Substitutions in a minibinder against a Lactococcus PemK/MazF family toxin

The target, a type II toxin-antitoxin system PemK/MazF family toxin from Lactococcus: MEEFDIIVAKVPFENSEDYKWRPVFILSVNSRAVKFLRITTKFATKSEYMQSKYFEIIDYIEAGLNRQSWIDTFRAYPLDDENFKIHVLGKLTERDFERFITFLSDTDFLLK

The starting design, a 63-residue minibinder: NNNPYGFGDRQWRELLRILRQMVAVHGLVEAADAAGDRREAARLKRRLRRLFARFKAVVRRPN

Structure prediction before any mutation:
Amino acid sequence: MEEFDIIVAKVPFENSEDYKWRPVFILSVNSRAVKFLRITTKFATKSEYMQSKYFEIIDYIEAGLNRQSWIDTFRAYPLDDENFKIHVLGKLTERDFERFITFLSDTDFLLK
Amino acid sequence: NNNPYGFGDRQWRELLRILRQMVAVHGLVEAADAAGDRREAARLKRRLRRLFARFKAVVRRPN
């Protein structure tokens, strides 16, 4: 597992006792900590401000996703060792990765 | 590291290094906010803004 992999993780994104297996985007990896960004299919119902923090994955099928998806760059989350399986769905295409890096540089990434 | 991303090897390594630092410092901001330490949070936010400025500069570097 490397930075910028799209993997399946068991994450508590909801106010429920249940965890769900969901795609996540690996942002940083070190020996003690992994941070990820959420991937969502819910875009149109968000405020303009929240939408400005959502990066559209244009080549989502090539990235291993089955429907139109966005990377939510609003907040990074810790990944617990017990909350994931090593199941890599894919990674961004070359063009989407370049778009992603430009998107981060053009937004107030992590500057709320 | 891969040229199809439009970055050379050194530039790619610098981007990764800065991004990892930004994520780490942001975690410290969140911890300071949770502790109610407003001075520390403000200090860390300034550090984060400086890291972000470096990130933007590296992204736009022609080499």

The site comprised a target helix bearing F97, I101, L104 and S105, the following loop from T107 to L111, and neighbouring strand residues including F4 and L27. The binder's N-terminal loop lay against the target helix, its first helix crossed the strands, and its second helix ran along the target's helix and loop. All structures and binding effects here were predicted by computation, and none was measured.

Step 1 changed P to Y at position 4 in the binder's loop and L to M at position 19 in its first helix. Against the starting design, the pair was predicted to lose heavily on binding. Binder P4 had made no stable contact, while L19 had rested against target F4 and L27. The variant could not be placed reliably on the target. Flexible methionine may have fitted that hydrophobic patch less well, but the two substitutions were not separated.

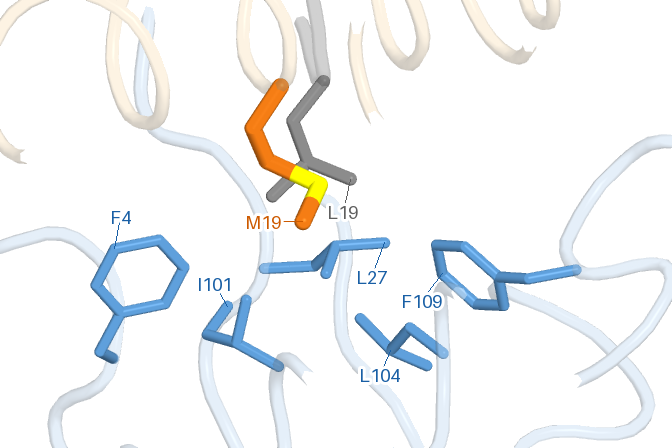
L to M at binder position 19, with the old side chain in gray, the new one in orange and target residues including F4 and L27 in blue. The close-ups each come from a single predicted structure, whose polar contacts are dashed; the discussion ignores those that don't recur across predictions.

Step 2 changed L to W at position 48 in the second helix. Modelled with the target, this variant seemed a far weaker binder. The leucine had nestled against target L110 and L111, and no dependable complex emerged with tryptophan. Both are hydrophobic, so the size of the indole was the likely difficulty.

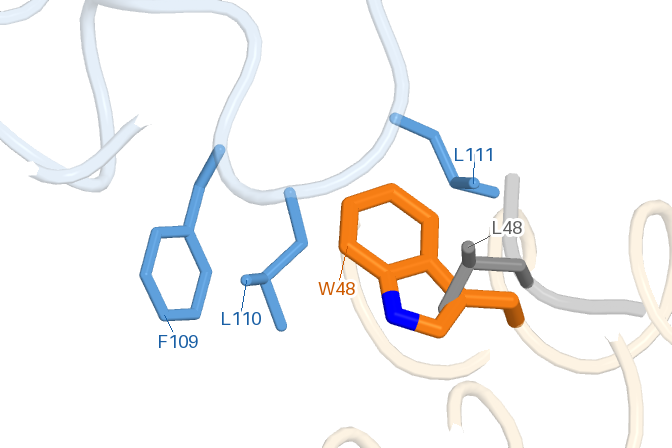
L to W at binder position 48, beside target F109, L110 and L111.

In step 3, given L to Y at position 19 and E to D at position 30, both in the first helix, the variant was expected to bind far less well than the starting design. Binder E30 had no consistent partner, and the variant's placement was too uncertain to read new contacts. As in step 1, the leucine facing target F4 and L27 had gone, suggesting that its shape mattered, though neither step isolated it.

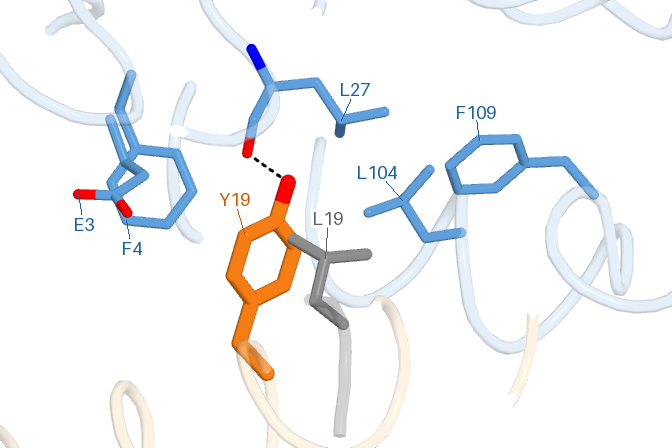
L to Y at binder position 19, near target F4, L27, L104 and F109.

Step 4 changed R to H at position 60, late in the second helix. The predicted outcome was essentially unchanged affinity. The arginine's salt bridge with target D106 gave way to a histidine that only grazed target S105 and D106, so the charge pair appeared dispensable. The starting design remained the best design so far.

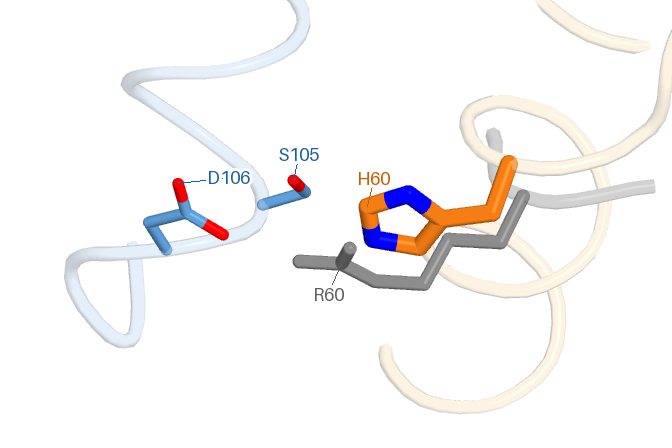
R to H at binder position 60, with target S105 and D106.

Step 5 combined L to F at position 16, V to I at position 59 and R to H at position 60. Compared with the best design so far, this binder showed a large loss of computed affinity. Binder L16 had touched target F4, and binder V59 had met target I101 and S105. No trustworthy arrangement was found afterwards. Since the histidine alone had been neutral, crowding by one or both enlarged hydrophobic side chains was plausible.

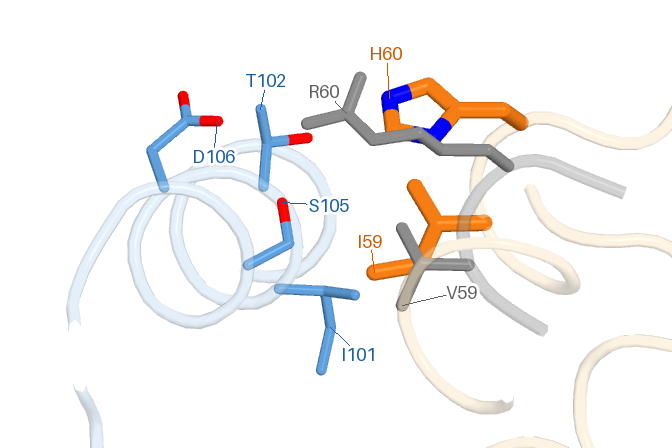
V to I at binder position 59 and R to H at position 60, facing target I101, T102, S105 and D106.

In step 6, introducing Y to R at position 5 and V to M at position 59 was predicted to make binding much weaker. The binder's loop lost an aromatic ring that had lain against target E94 and F97, and the compact valine beside target I101 became a longer chain. With no credible complex to inspect, neither substitution could be singled out.

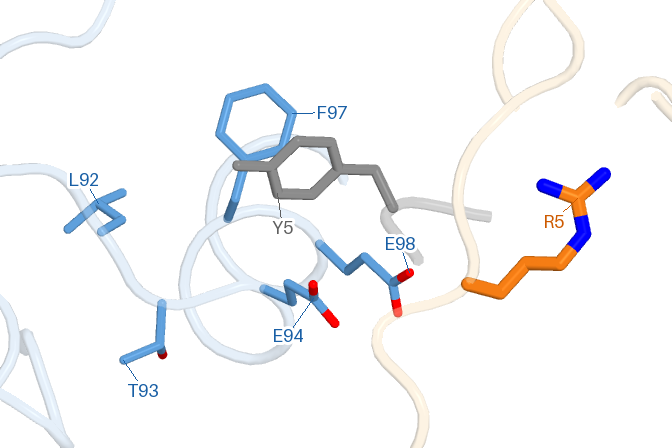
Y to R at binder position 5, overlaid on the earlier design's pose, near target E94, F97 and E98.

Step 7 changed F to H at position 52 in the second helix. Against the best design so far, it was predicted to win on binding by a wide margin. Phenylalanine had pressed against target L104, S105, T107 and L111. Histidine kept the L111 contact and hydrogen-bonded to the backbone of target T107. Where a helix gives way to a loop, backbone groups often lack partners, which may explain why a polar ring suited this spot. Contacts also shifted elsewhere, with binder W12 leaving target F4 and gaining E98 and I101. The substitution was carried forward.

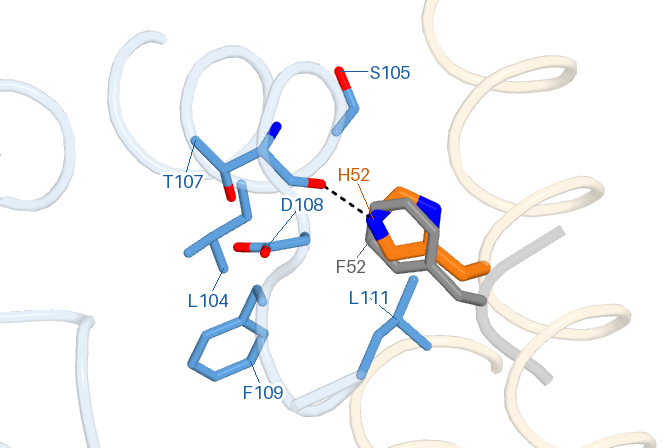
F to H at binder position 52, among target L104, S105, T107 and L111.

Step 8 changed F to Y at position 55 and K to E at position 56, both in the second helix. The modelled variant appeared to bind far more weakly, and its position on the target was unresolved. Binder F55 had covered target I101, L104 and S105, and binder K56 had leaned on S105. Burying a hydroxyl, or bringing a negative charge near target D106, could each have been costly.

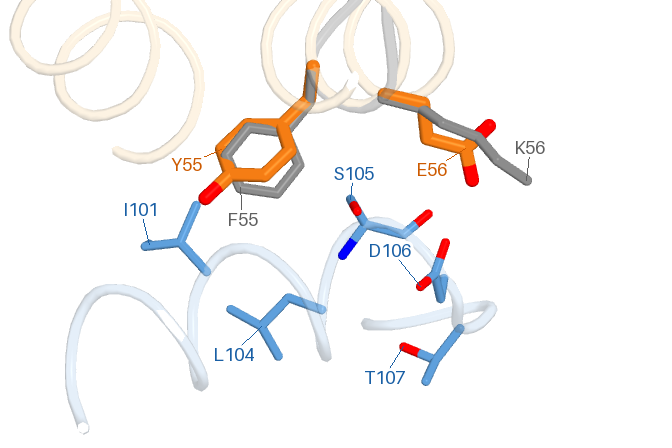
F to Y at binder position 55 and K to E at position 56, overlaid on the earlier design's pose, with target I101, L104, S105 and D106.

In step 9, given H to S at position 26, H to Y at position 52 and K to E at position 56, binding was expected to fall far short of the best design so far. Binder H26 had contacted target L110, which a small serine might not reach, and binder H52 had bonded to target T107. The new contacts could not be established. Glutamate at position 56 was shared with step 8, making it a suspect without proving the case.

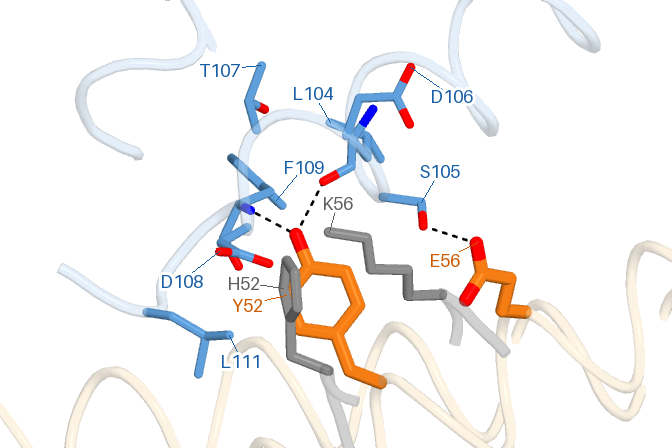
H to Y at binder position 52 and K to E at position 56, along target L104 to F109 and L111.

Step 10 changed Y to F at position 5 and K to R at position 56. The prediction was no appreciable change in affinity. Binder Y5, by now lying against target R95 and E98, became a phenylalanine that only brushed E98. The arginine kept the positive charge and the contact with target S105, adding a hydrogen bond to its backbone. The effects may have been small or offsetting, and neither substitution was kept.

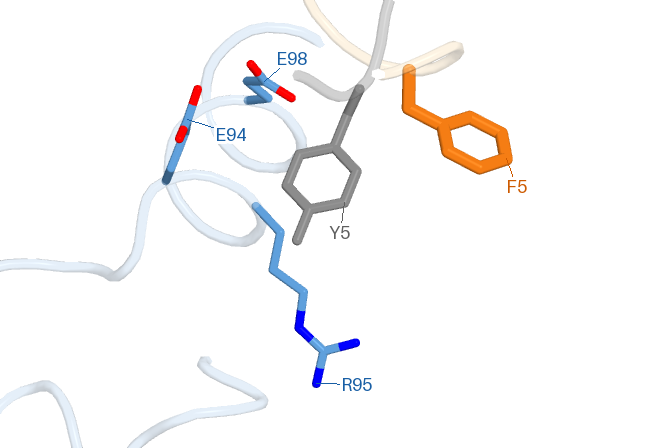
Y to F at binder position 5, beside target E94, R95 and E98.

Step 11 combined Y to P at position 5, I to L at position 18 and R to H at position 60. Relative to the best design so far, this binder showed a gain in predicted affinity. The new proline hardly reached target E98, but neighbouring binder P4 now settled against it. Position 18, in the first helix, had no lasting contact before or after, and binder H60 replaced the salt bridge to target D106 with a hydrogen bond. Proline may have stiffened the loop usefully, though its effect was not isolated. All three were carried forward.

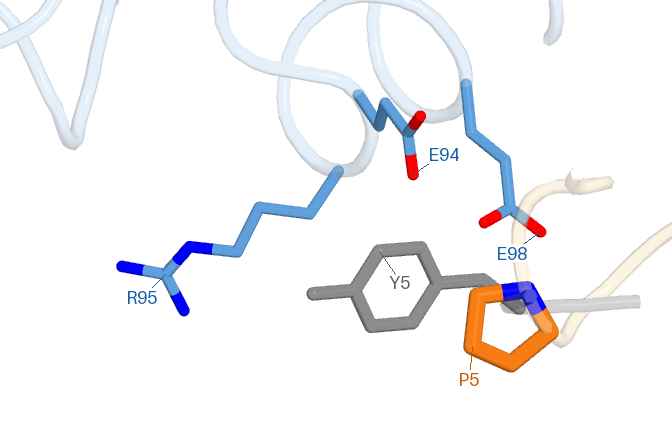
Y to P at binder position 5, beside target E94, R95 and E98.

In step 12, adding V to H at position 59 was predicted to weaken binding. Valine had sat against target T102 and S105, and histidine kept both contacts while hydrogen-bonding to each. However, binder H60 lost its bond to target D106, and binder P4 left target E98. The new bonds apparently did not repay the cost of fitting a larger, polar group here.

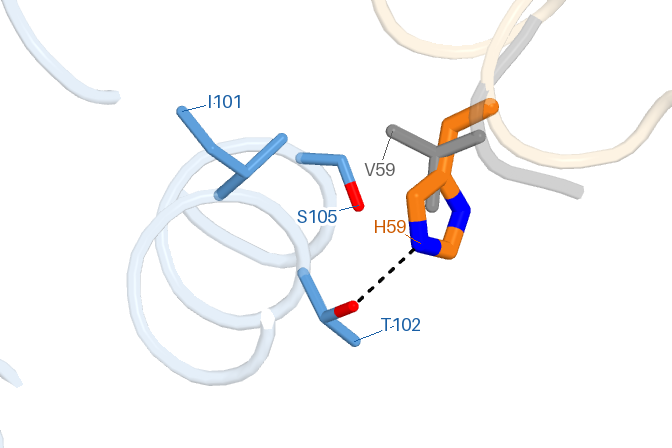
V to H at binder position 59, facing target I101, T102 and S105.

Step 13 changed L to G at position 48, R to L at position 49 and H to M at position 52. Against the best design so far, the set was predicted to lose on binding. Glycine gave up most of the contact with target L110 and L111, although binder L49 now engaged L111. Methionine lay against target D108, F109 and L111 without the backbone bond to T107. That missing bond, the lost leucine contacts and glycine's tendency to loosen helices were all possible causes.

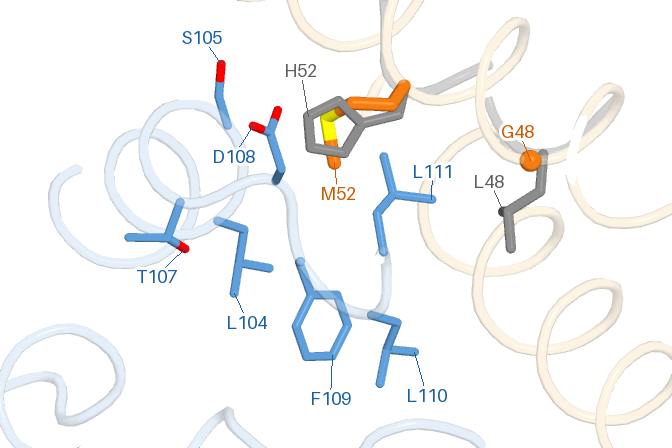
H to M at binder position 52 and L to G at position 48, with target residues including T107 to L111.

Step 14 changed N to K at position 3 in the loop and L to I at position 15 in the first helix. Modelled in complex, the variant seemed a stronger binder. Lysine made a glancing contact with target E94, where asparagine had no regular partner, and isoleucine kept leucine's contact with target I101. Binder P4 gained target F97, binder V59 gained I101 and binder H60 bonded to S105, while some other contacts lapsed. Charge attraction or a subtly different fit may have helped, and both substitutions were carried forward.

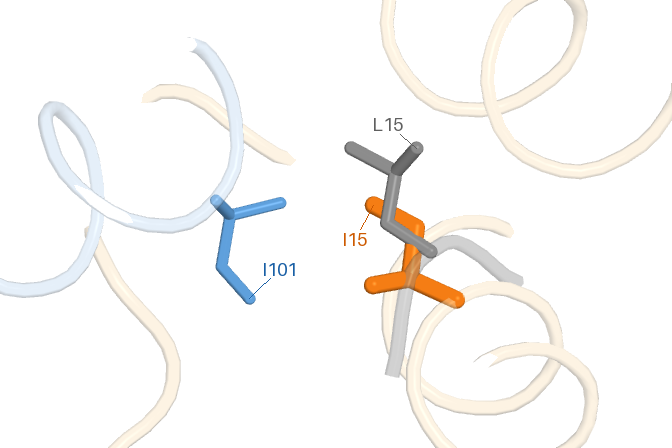
L to I at binder position 15, beside target I101.

In step 15, given R to G at position 20 in the first helix, the variant was expected to roughly equal the best design so far in binding. Arginine had formed a salt bridge with target E3, and glycine offered nothing in its place. This charge pair seemed to contribute little, perhaps because water competed for it. The arginine was retained.

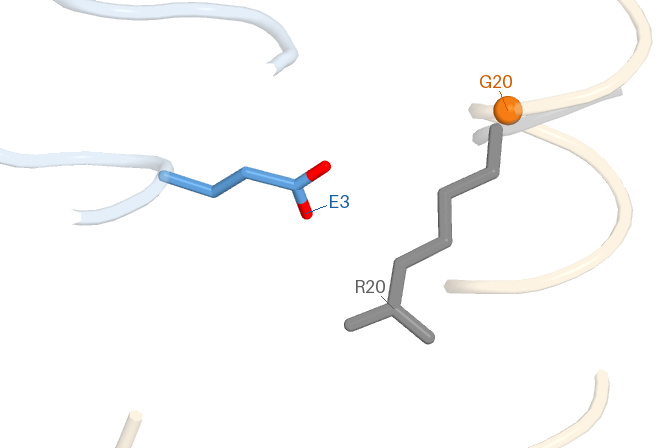
R to G at binder position 20, beside target E3.

Step 16 changed R to H at position 20 and V to Q at position 59. The predicted outcome was a loss of affinity. Histidine hydrogen-bonded to target E3 in place of the salt bridge. Glutamine bonded to target S105 and the backbone of I101, both previously touched by valine, but binder H60 lost its bonds to S105 and D106, and binder I15 left I101. Since position 20 had tolerated glycine, the glutamine was the likelier cause, echoing step 12.

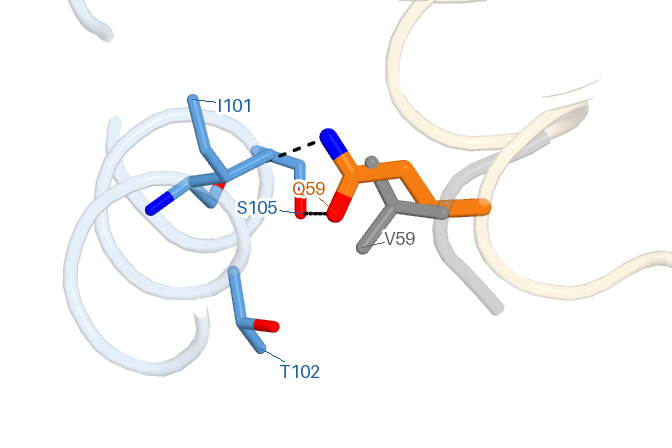
V to Q at binder position 59, facing target I101, T102 and S105.

Step 17 changed H to Y at position 52 alone. Compared with the best design so far, this binder showed about the same computed affinity, and histidine stayed. Tyrosine kept the contact with target L111 and traded the T107 bond for bonds to the backbone of target L104, S105 and D108. Either hydrogen-bonding ring seemed to serve, suggesting that the loss in step 9 came from its other substitutions.

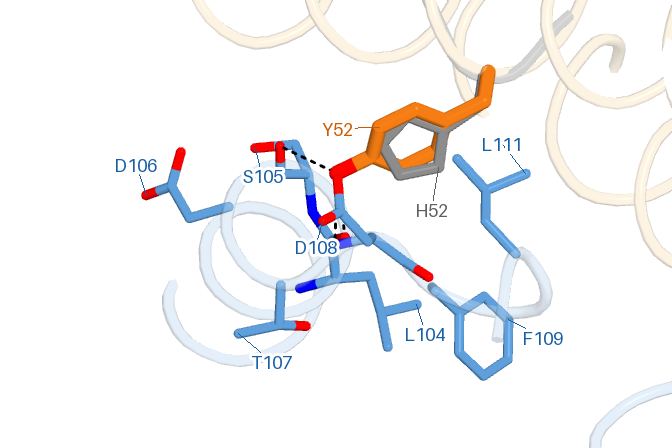
H to Y at binder position 52, among target L104, S105, T107, D108 and L111.

The best design overall, predicted to bind far better than the start, was that of step 14: NNKPPGFGDRQWREILRLLRQMVAVHGLVEAADAAGDRREAARLKRRLRRLHARFKAVVHRPN

It carried K3, P5, I15, L18, H52 and H60 as its substitutions.

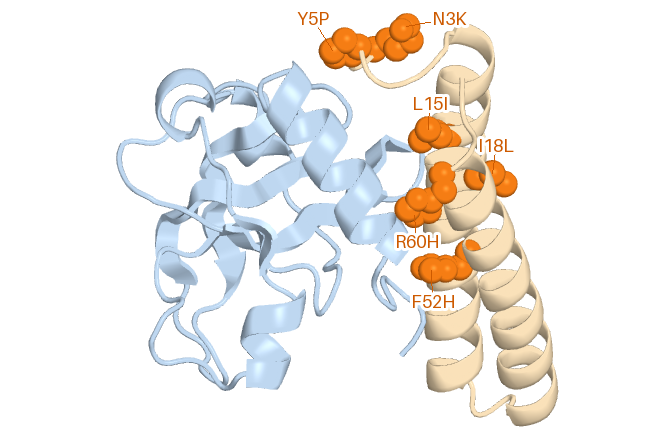
The whole final complex, with the target in pale blue, the binder in pale orange and side chains that differ from the start as orange spheres.

The predictions favored a hydrophobic interface with a few well-placed polar groups. Binder P4, F7, W12 and I15 covered the target helix around F97 and I101, binder L16, L19 and V23 met target F4 and L27, and binder H26 and L48 held target L110 and L111. Binder F55, K56 and V59 gathered around target S105. The clearest preference was at binder position 52, for a ring able to hydrogen-bond to the target backbone, with histidine and tyrosine faring alike. The salt bridges at binder positions 20 and 60 appeared optional.

The predictions also favored leucine over bulky tryptophan at position 48, and small, nonpolar valine at position 59, where extra hydrogen bonds came with weaker modelled binding. On the less certain evidence of combined substitutions, they argued against replacing binder L19, enlarging L16, shrinking H26 or L48, adding a hydroxyl to F55 or placing a negative charge at position 56.